Student: Which surface does this 75-residue minibinder cover on its target, an AAA-ATPase from Caudoviricetes?

Target: MLIAFEGPDEVGKSTSAQNLSHNGKPVYNANVHNYAAVRADLANEPEVVQTFDRIDWLTHLVYRLSLPEFEWNDERVRTVFAMPDTHLVVKVHRITDEGNLAAGVEAVGEGYEPGNLDLVTQTYLHTVNLLASLNFMRNFNLFKTITVMEVYNDPASGTFEQKVILISAPGWDRLYDIDSVVDDATLLEFLRYADQRIG

Starting binder: SIRRKLEIMVALLSAFFNINKDDFIEVLKEELPDISDEVIREIVDKYVKGDDSEKNEERKEVLKKVVKKMADFLN

Tutor: It covers a largely hydrophobic patch of helices and loops. Binder helix 1 lies against target L65, W72, F81 and L130, helix 3 reaches target D74, and helix 4 meets target M137 and F140. All structures and outcomes here are computed predictions, not measurements.

Student: Take that as the parent sequence, and assume E7P/A15L is introduced. Is binding predicted to drop?

Tutor: No, it's predicted to rise. In helix 1, alanine 15 touches only target V77, whereas leucine also reaches R78 and F81. Position 7 just grazes target L65 either way. Binder R4 loses its hydrogen bond to the L65 backbone, and binder F16 leaves target V80. Leucine's reach plausibly helps, but the substitutions aren't tested separately. Both carry forward.

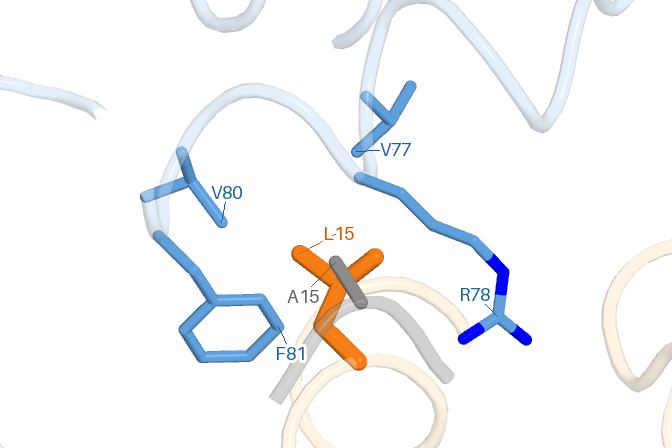
A15L beside target V77, R78, V80 and F81, with the old side chain gray, the new one orange and target residues blue. Throughout, dashed lines are the polar contacts of just the one model drawn; the text follows the consensus of the predictions, so the two can differ.

Student: If we make F16H, do we lose affinity?

Tutor: Yes, predicted affinity falls. This helix 1 phenylalanine rests against target F81, F140 and L142. Histidine loses F81, as does neighboring binder L15. A smaller, more polar ring seems less suited to this oily cluster.

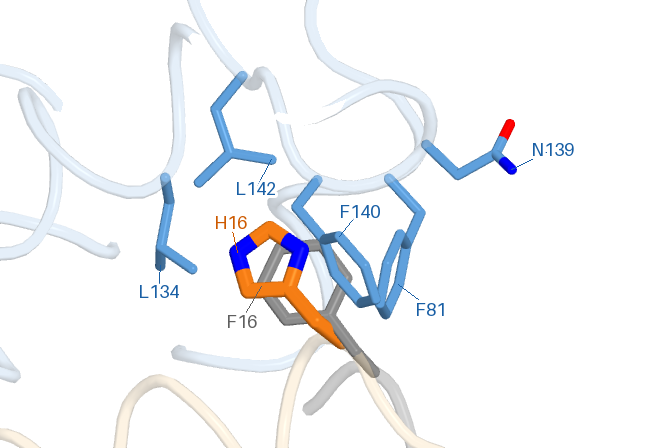
F16H among target F81, L134, N139, F140 and L142.

Student: Does the L12W variant bind less well than the parent sequence?

Tutor: Yes, less well in the prediction. From helix 1, leucine meets target L61, L130 and L131. Tryptophan keeps these and adds W57, so an extra contact need not help. Its rigid bulk may fit poorly among the leucines.

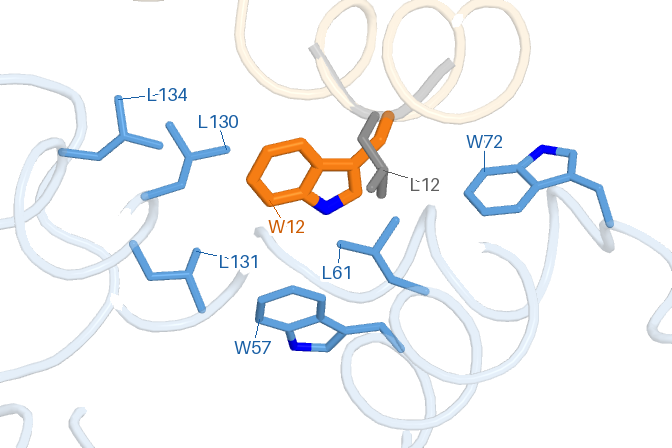
L12W near target W57, L61, W72, L130, L131 and L134, with the old binder laid onto the new pose.

Student: Does K5M give the target a stronger partner?

Tutor: Yes, a stronger one is predicted, and K5M is kept. Lysine in helix 1 touches target H126, while methionine also reaches L130, probably because its flexible, uncharged chain suits a leucine surface. Binder L12 gains target L134, binder L74 gains L130, and binder F73 shifts from H126 and L130 to S133.

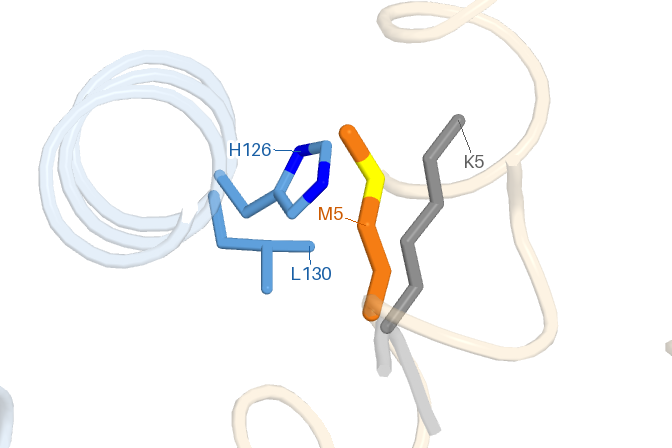
K5M beside target H126 and L130.

Student: Assume F73N is introduced. Is binding predicted to drop?

Tutor: Yes, it's predicted to drop sharply. The helix 4 phenylalanine covers target A132, S133 and F136. Asparagine keeps only S133, and its new hydrogen bond there apparently cannot replace the ring's broad packing.

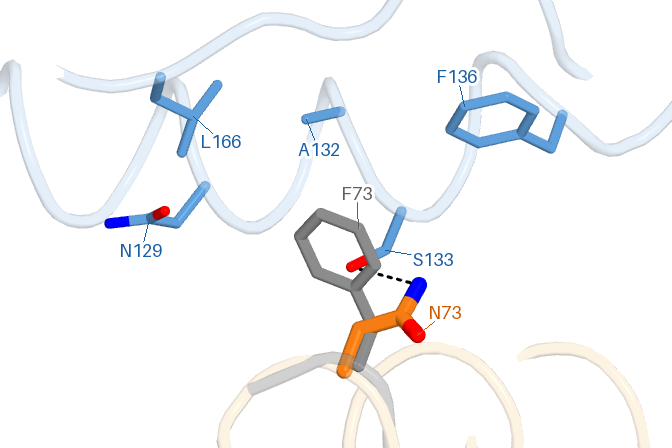
F73N near target N129, A132, S133, F136 and L166.

Student: If we make V62F, do we lose affinity?

Tutor: Yes, predicted affinity falls steeply. Valine in helix 4 hardly reaches target F140. Phenylalanine does pack there, while binder V66 loses that contact and binder S14 loses a backbone hydrogen bond to target R78. Whether those shifts cause the drop is uncertain.

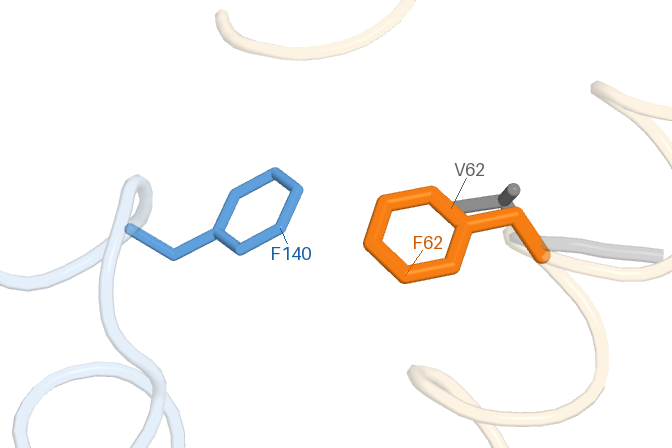
V62F beside target F140.

Student: Does the L15T variant bind less well than the parent sequence?

Tutor: Yes, far less well, as modelled. Threonine keeps target V77 and R78 but loses F81, and binder F16 loses target F140. Like the original alanine, it falls short of F81, which suggests that leucine's nonpolar length matters.

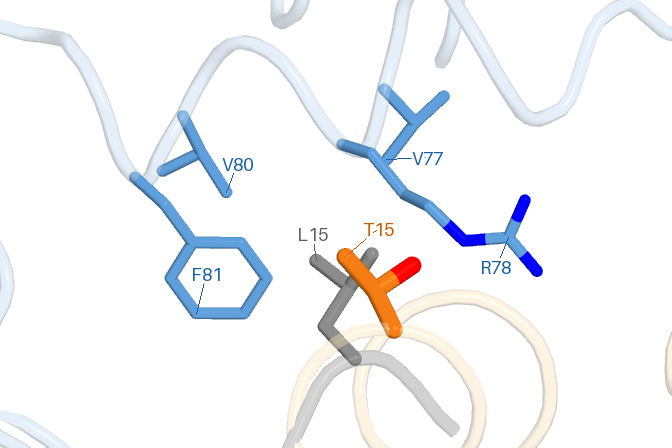
L15T beside target V77, R78, V80 and F81.

Student: Would A11I give the target a stronger partner?

Tutor: Yes, a stronger one by prediction. Alanine in helix 1 touches only target W72, while isoleucine adds L61 and L65, likely filling spare hydrophobic space. That seems to outweigh losing binder S14's hydrogen bond to target R78 and binder L74's contact with L130. A11I joins the parent sequence.

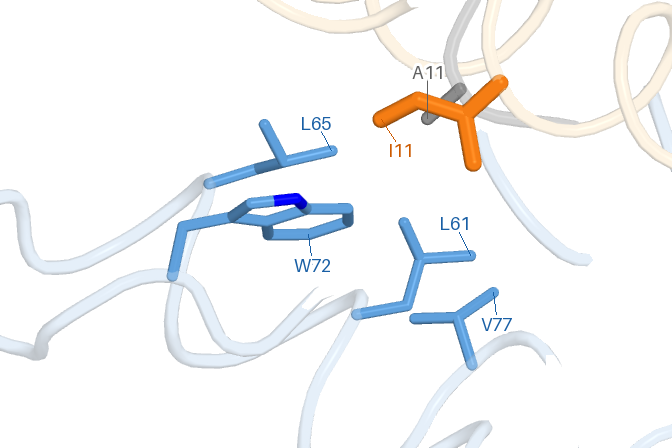
A11I among target L61, L65, W72 and V77.

Student: Assume V62F is introduced into this parent sequence. Is binding predicted to drop?

Tutor: Yes, a large drop is predicted. Valine has no stable target contact here, and phenylalanine gains F140 with no contact lost elsewhere. The contacts don't explain this result.

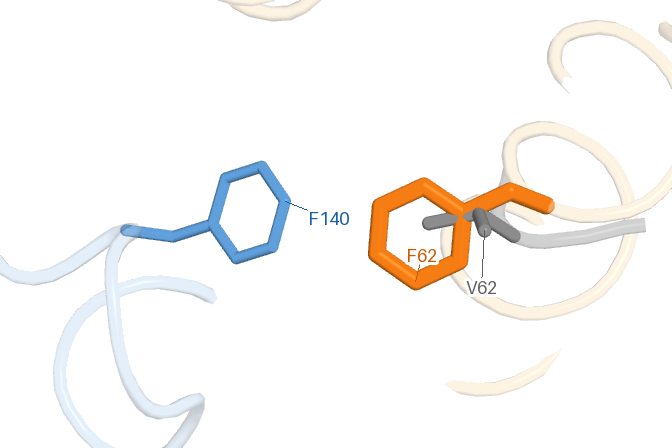
V62F next to target F140.

Student: If we make R59E, do we lose affinity?

Tutor: Yes, computed affinity falls. Neither side chain at this helix 4 position holds a target contact, but binder M70 loses target S133 and binder L74 loses N129. The charge reversal may act indirectly, through how the helix sits.

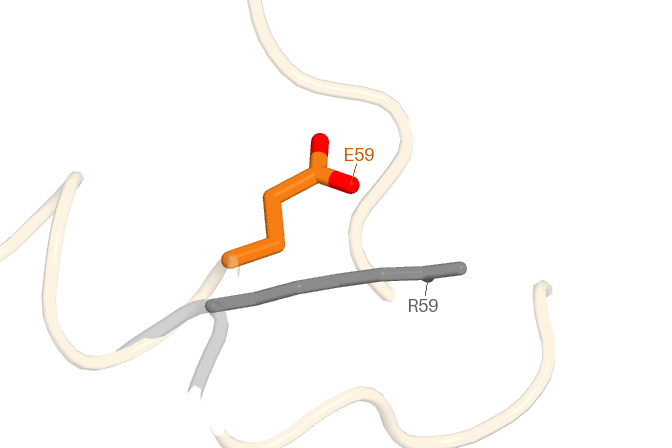
R59E, with no target residue close enough to draw.

Student: Does the V66A variant bind less well than the parent sequence?

Tutor: Yes, it's expected to bind far less well. Valine in helix 4 spans target M137 and F140, while alanine keeps only M137. Binder V62 picks up F140, but binder I8 and M9 lose target H126 and L130, respectively. Trimming valine probably leaves a gap that unsettles the wider interface.

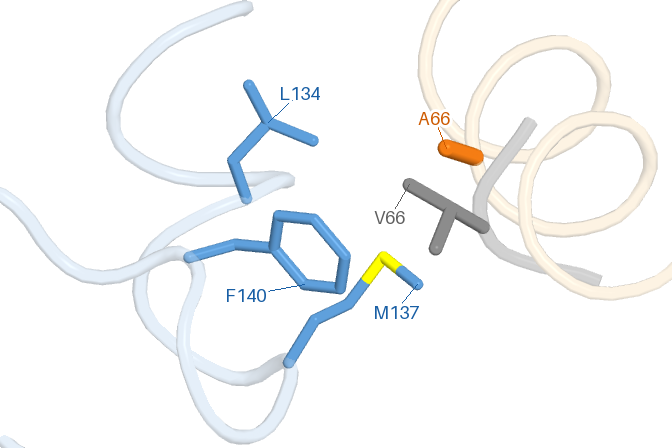
V66A near target L134, M137 and F140.

Student: Does L15Y/F73I give the target a stronger partner?

Tutor: No, a far weaker one is predicted. In the parent sequence, L15 meets target V77, V80 and F81, and F73 meets target A132, S133 and F136. The variant cannot be placed reliably, so its contacts are unknown. Tyrosine may be too bulky or isoleucine too small, but neither can be blamed alone.

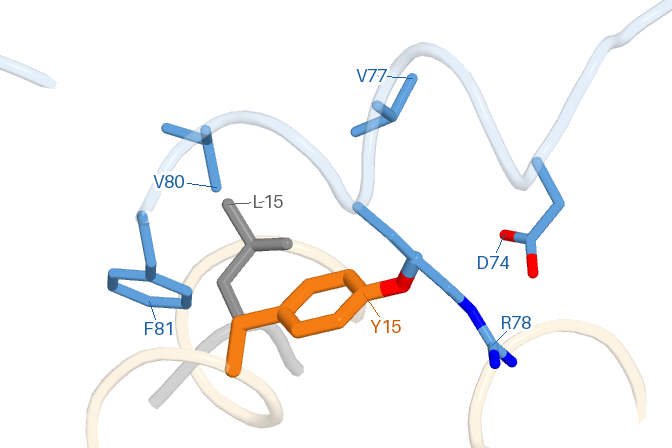
L15Y near target D74, V77, R78, V80 and F81.

Student: Assume A71K is introduced. Is binding predicted to drop?

Tutor: No, it's predicted to rise, and A71K carries forward. Neither residue at this helix 4 position steadily touches the target, so contacts offer no explanation. Lysine generally suits exposed helix surfaces, but that is only a guess at the cause.

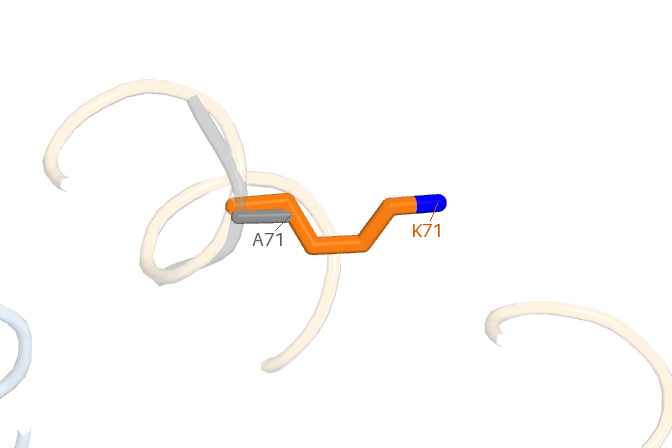
A71K, with no target residue within drawing range.

Student: If we make D22E, do we lose affinity?

Tutor: No, predicted affinity stays about level. This helix 2 substitution preserves the negative charge, and neither residue engages the target consistently. The parent sequence keeps D22.

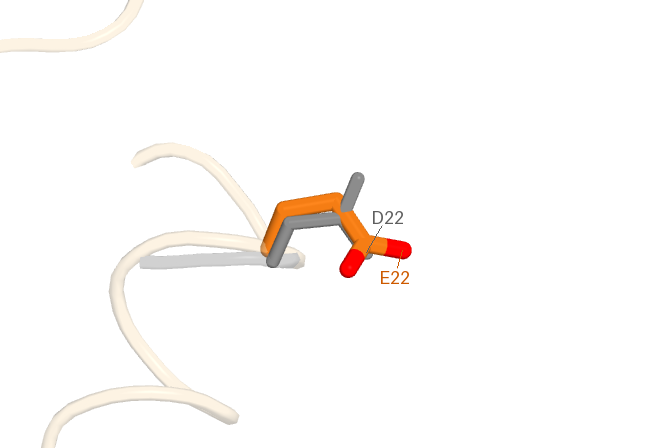
D22E, with no target residue near enough to show.

Student: Does the V62F/V66A variant bind less well than the parent sequence?

Tutor: Yes, far less well in the prediction. Both new residues touch target M137, but neither holds F140 as V66 does, and binder L15 loses target V80 and F81. Enlarging one side chain apparently fails to compensate for shrinking its neighbor a helical turn away.

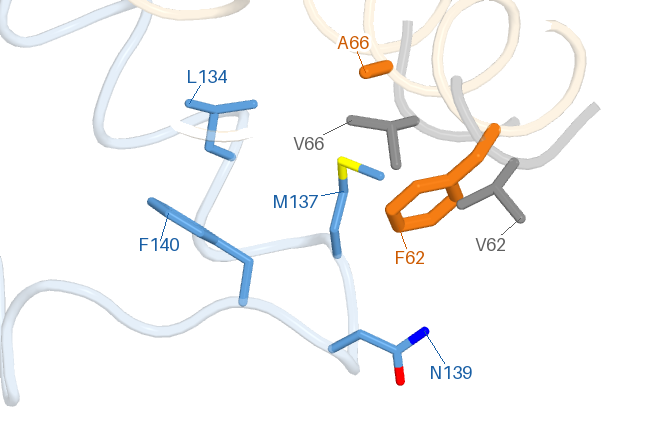
V62F/V66A near target L134, M137, N139 and F140.

Student: Would F73N in the current parent sequence give the target a stronger partner?

Tutor: No, a much weaker one is predicted. Here phenylalanine reaches target L166 as well as A132, S133 and F136. Asparagine offers only a hydrogen bond to S133, which again seems a poor trade for buried nonpolar surface.

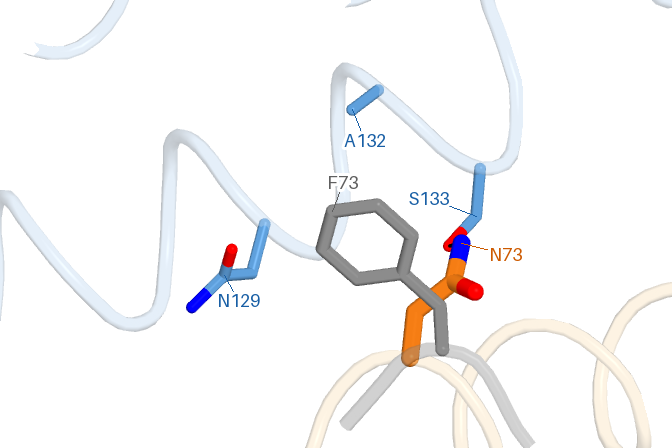
F73N near target N129, A132 and S133, with the old binder laid onto the new pose.

Student: Assume V62F alone is introduced now. Is binding predicted to drop?

Tutor: No, it's predicted to stay roughly level, and V62 remains. Phenylalanine gains target F140, where valine has no lasting contact, while binder K49 stops packing against target D74. Only A71K separates this variant from the previous V62F single substitution, and the contacts don't explain the different outcome.

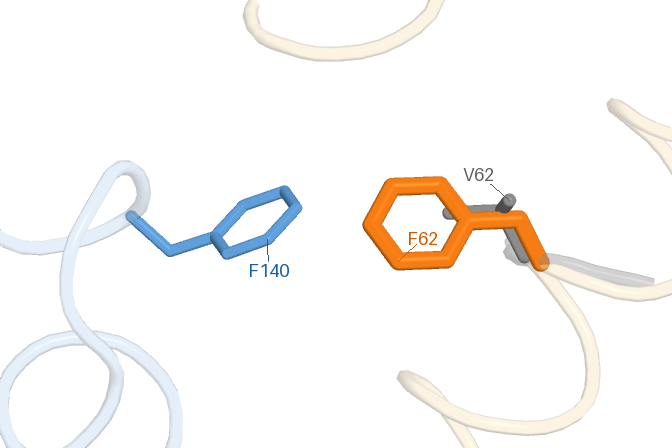
V62F alongside target F140.

Student: Which design is best overall?

Tutor: The one carrying K5M/E7P/A11I/A15L/A71K. It is predicted to bind far better than the start, with a confidently modelled interface.

Final binder: SIRRMLPIMVILLSLFFNINKDDFIEVLKEELPDISDEVIREIVDKYVKGDDSEKNEERKEVLKKVVKKMKDFLN

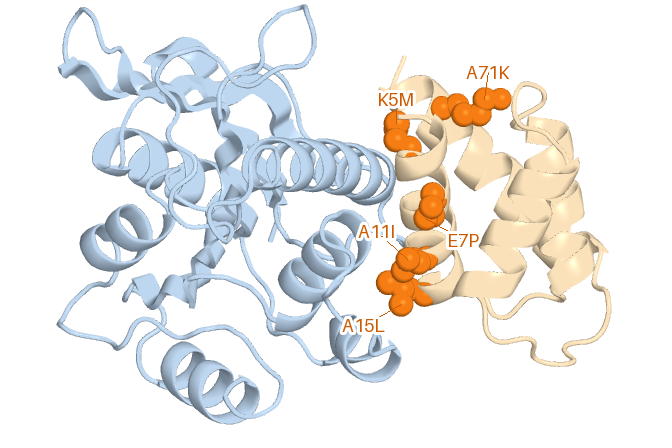
The final complex, with the target pale blue, the binder pale orange and side chains that differ from the start as orange spheres.

Student: What does this target want from a binder?

Tutor: The predictions favor well-sized hydrophobic side chains on helices 1 and 4. On helix 1, that means methionine at 5 for target H126 and L130, isoleucine at 11 for L61, L65 and W72, and leucine at 12 for L130, L131 and L134. Leucine at 15 and phenylalanine at 16 share target F81. On helix 4, they favor valine at 66 across target M137 and F140, and phenylalanine at 73 over A132, S133, F136 and L166. Away from the interface, they prefer lysine to alanine at 71 and arginine to glutamate at 59, for unclear reasons.

They argue against the polar replacements tried at binder positions 15, 16 and 73, alanine at 66 and tryptophan at 12. Phenylalanine at 62 is neutral at best and often much worse, so added bulk seems to pay only where the surface has room for it.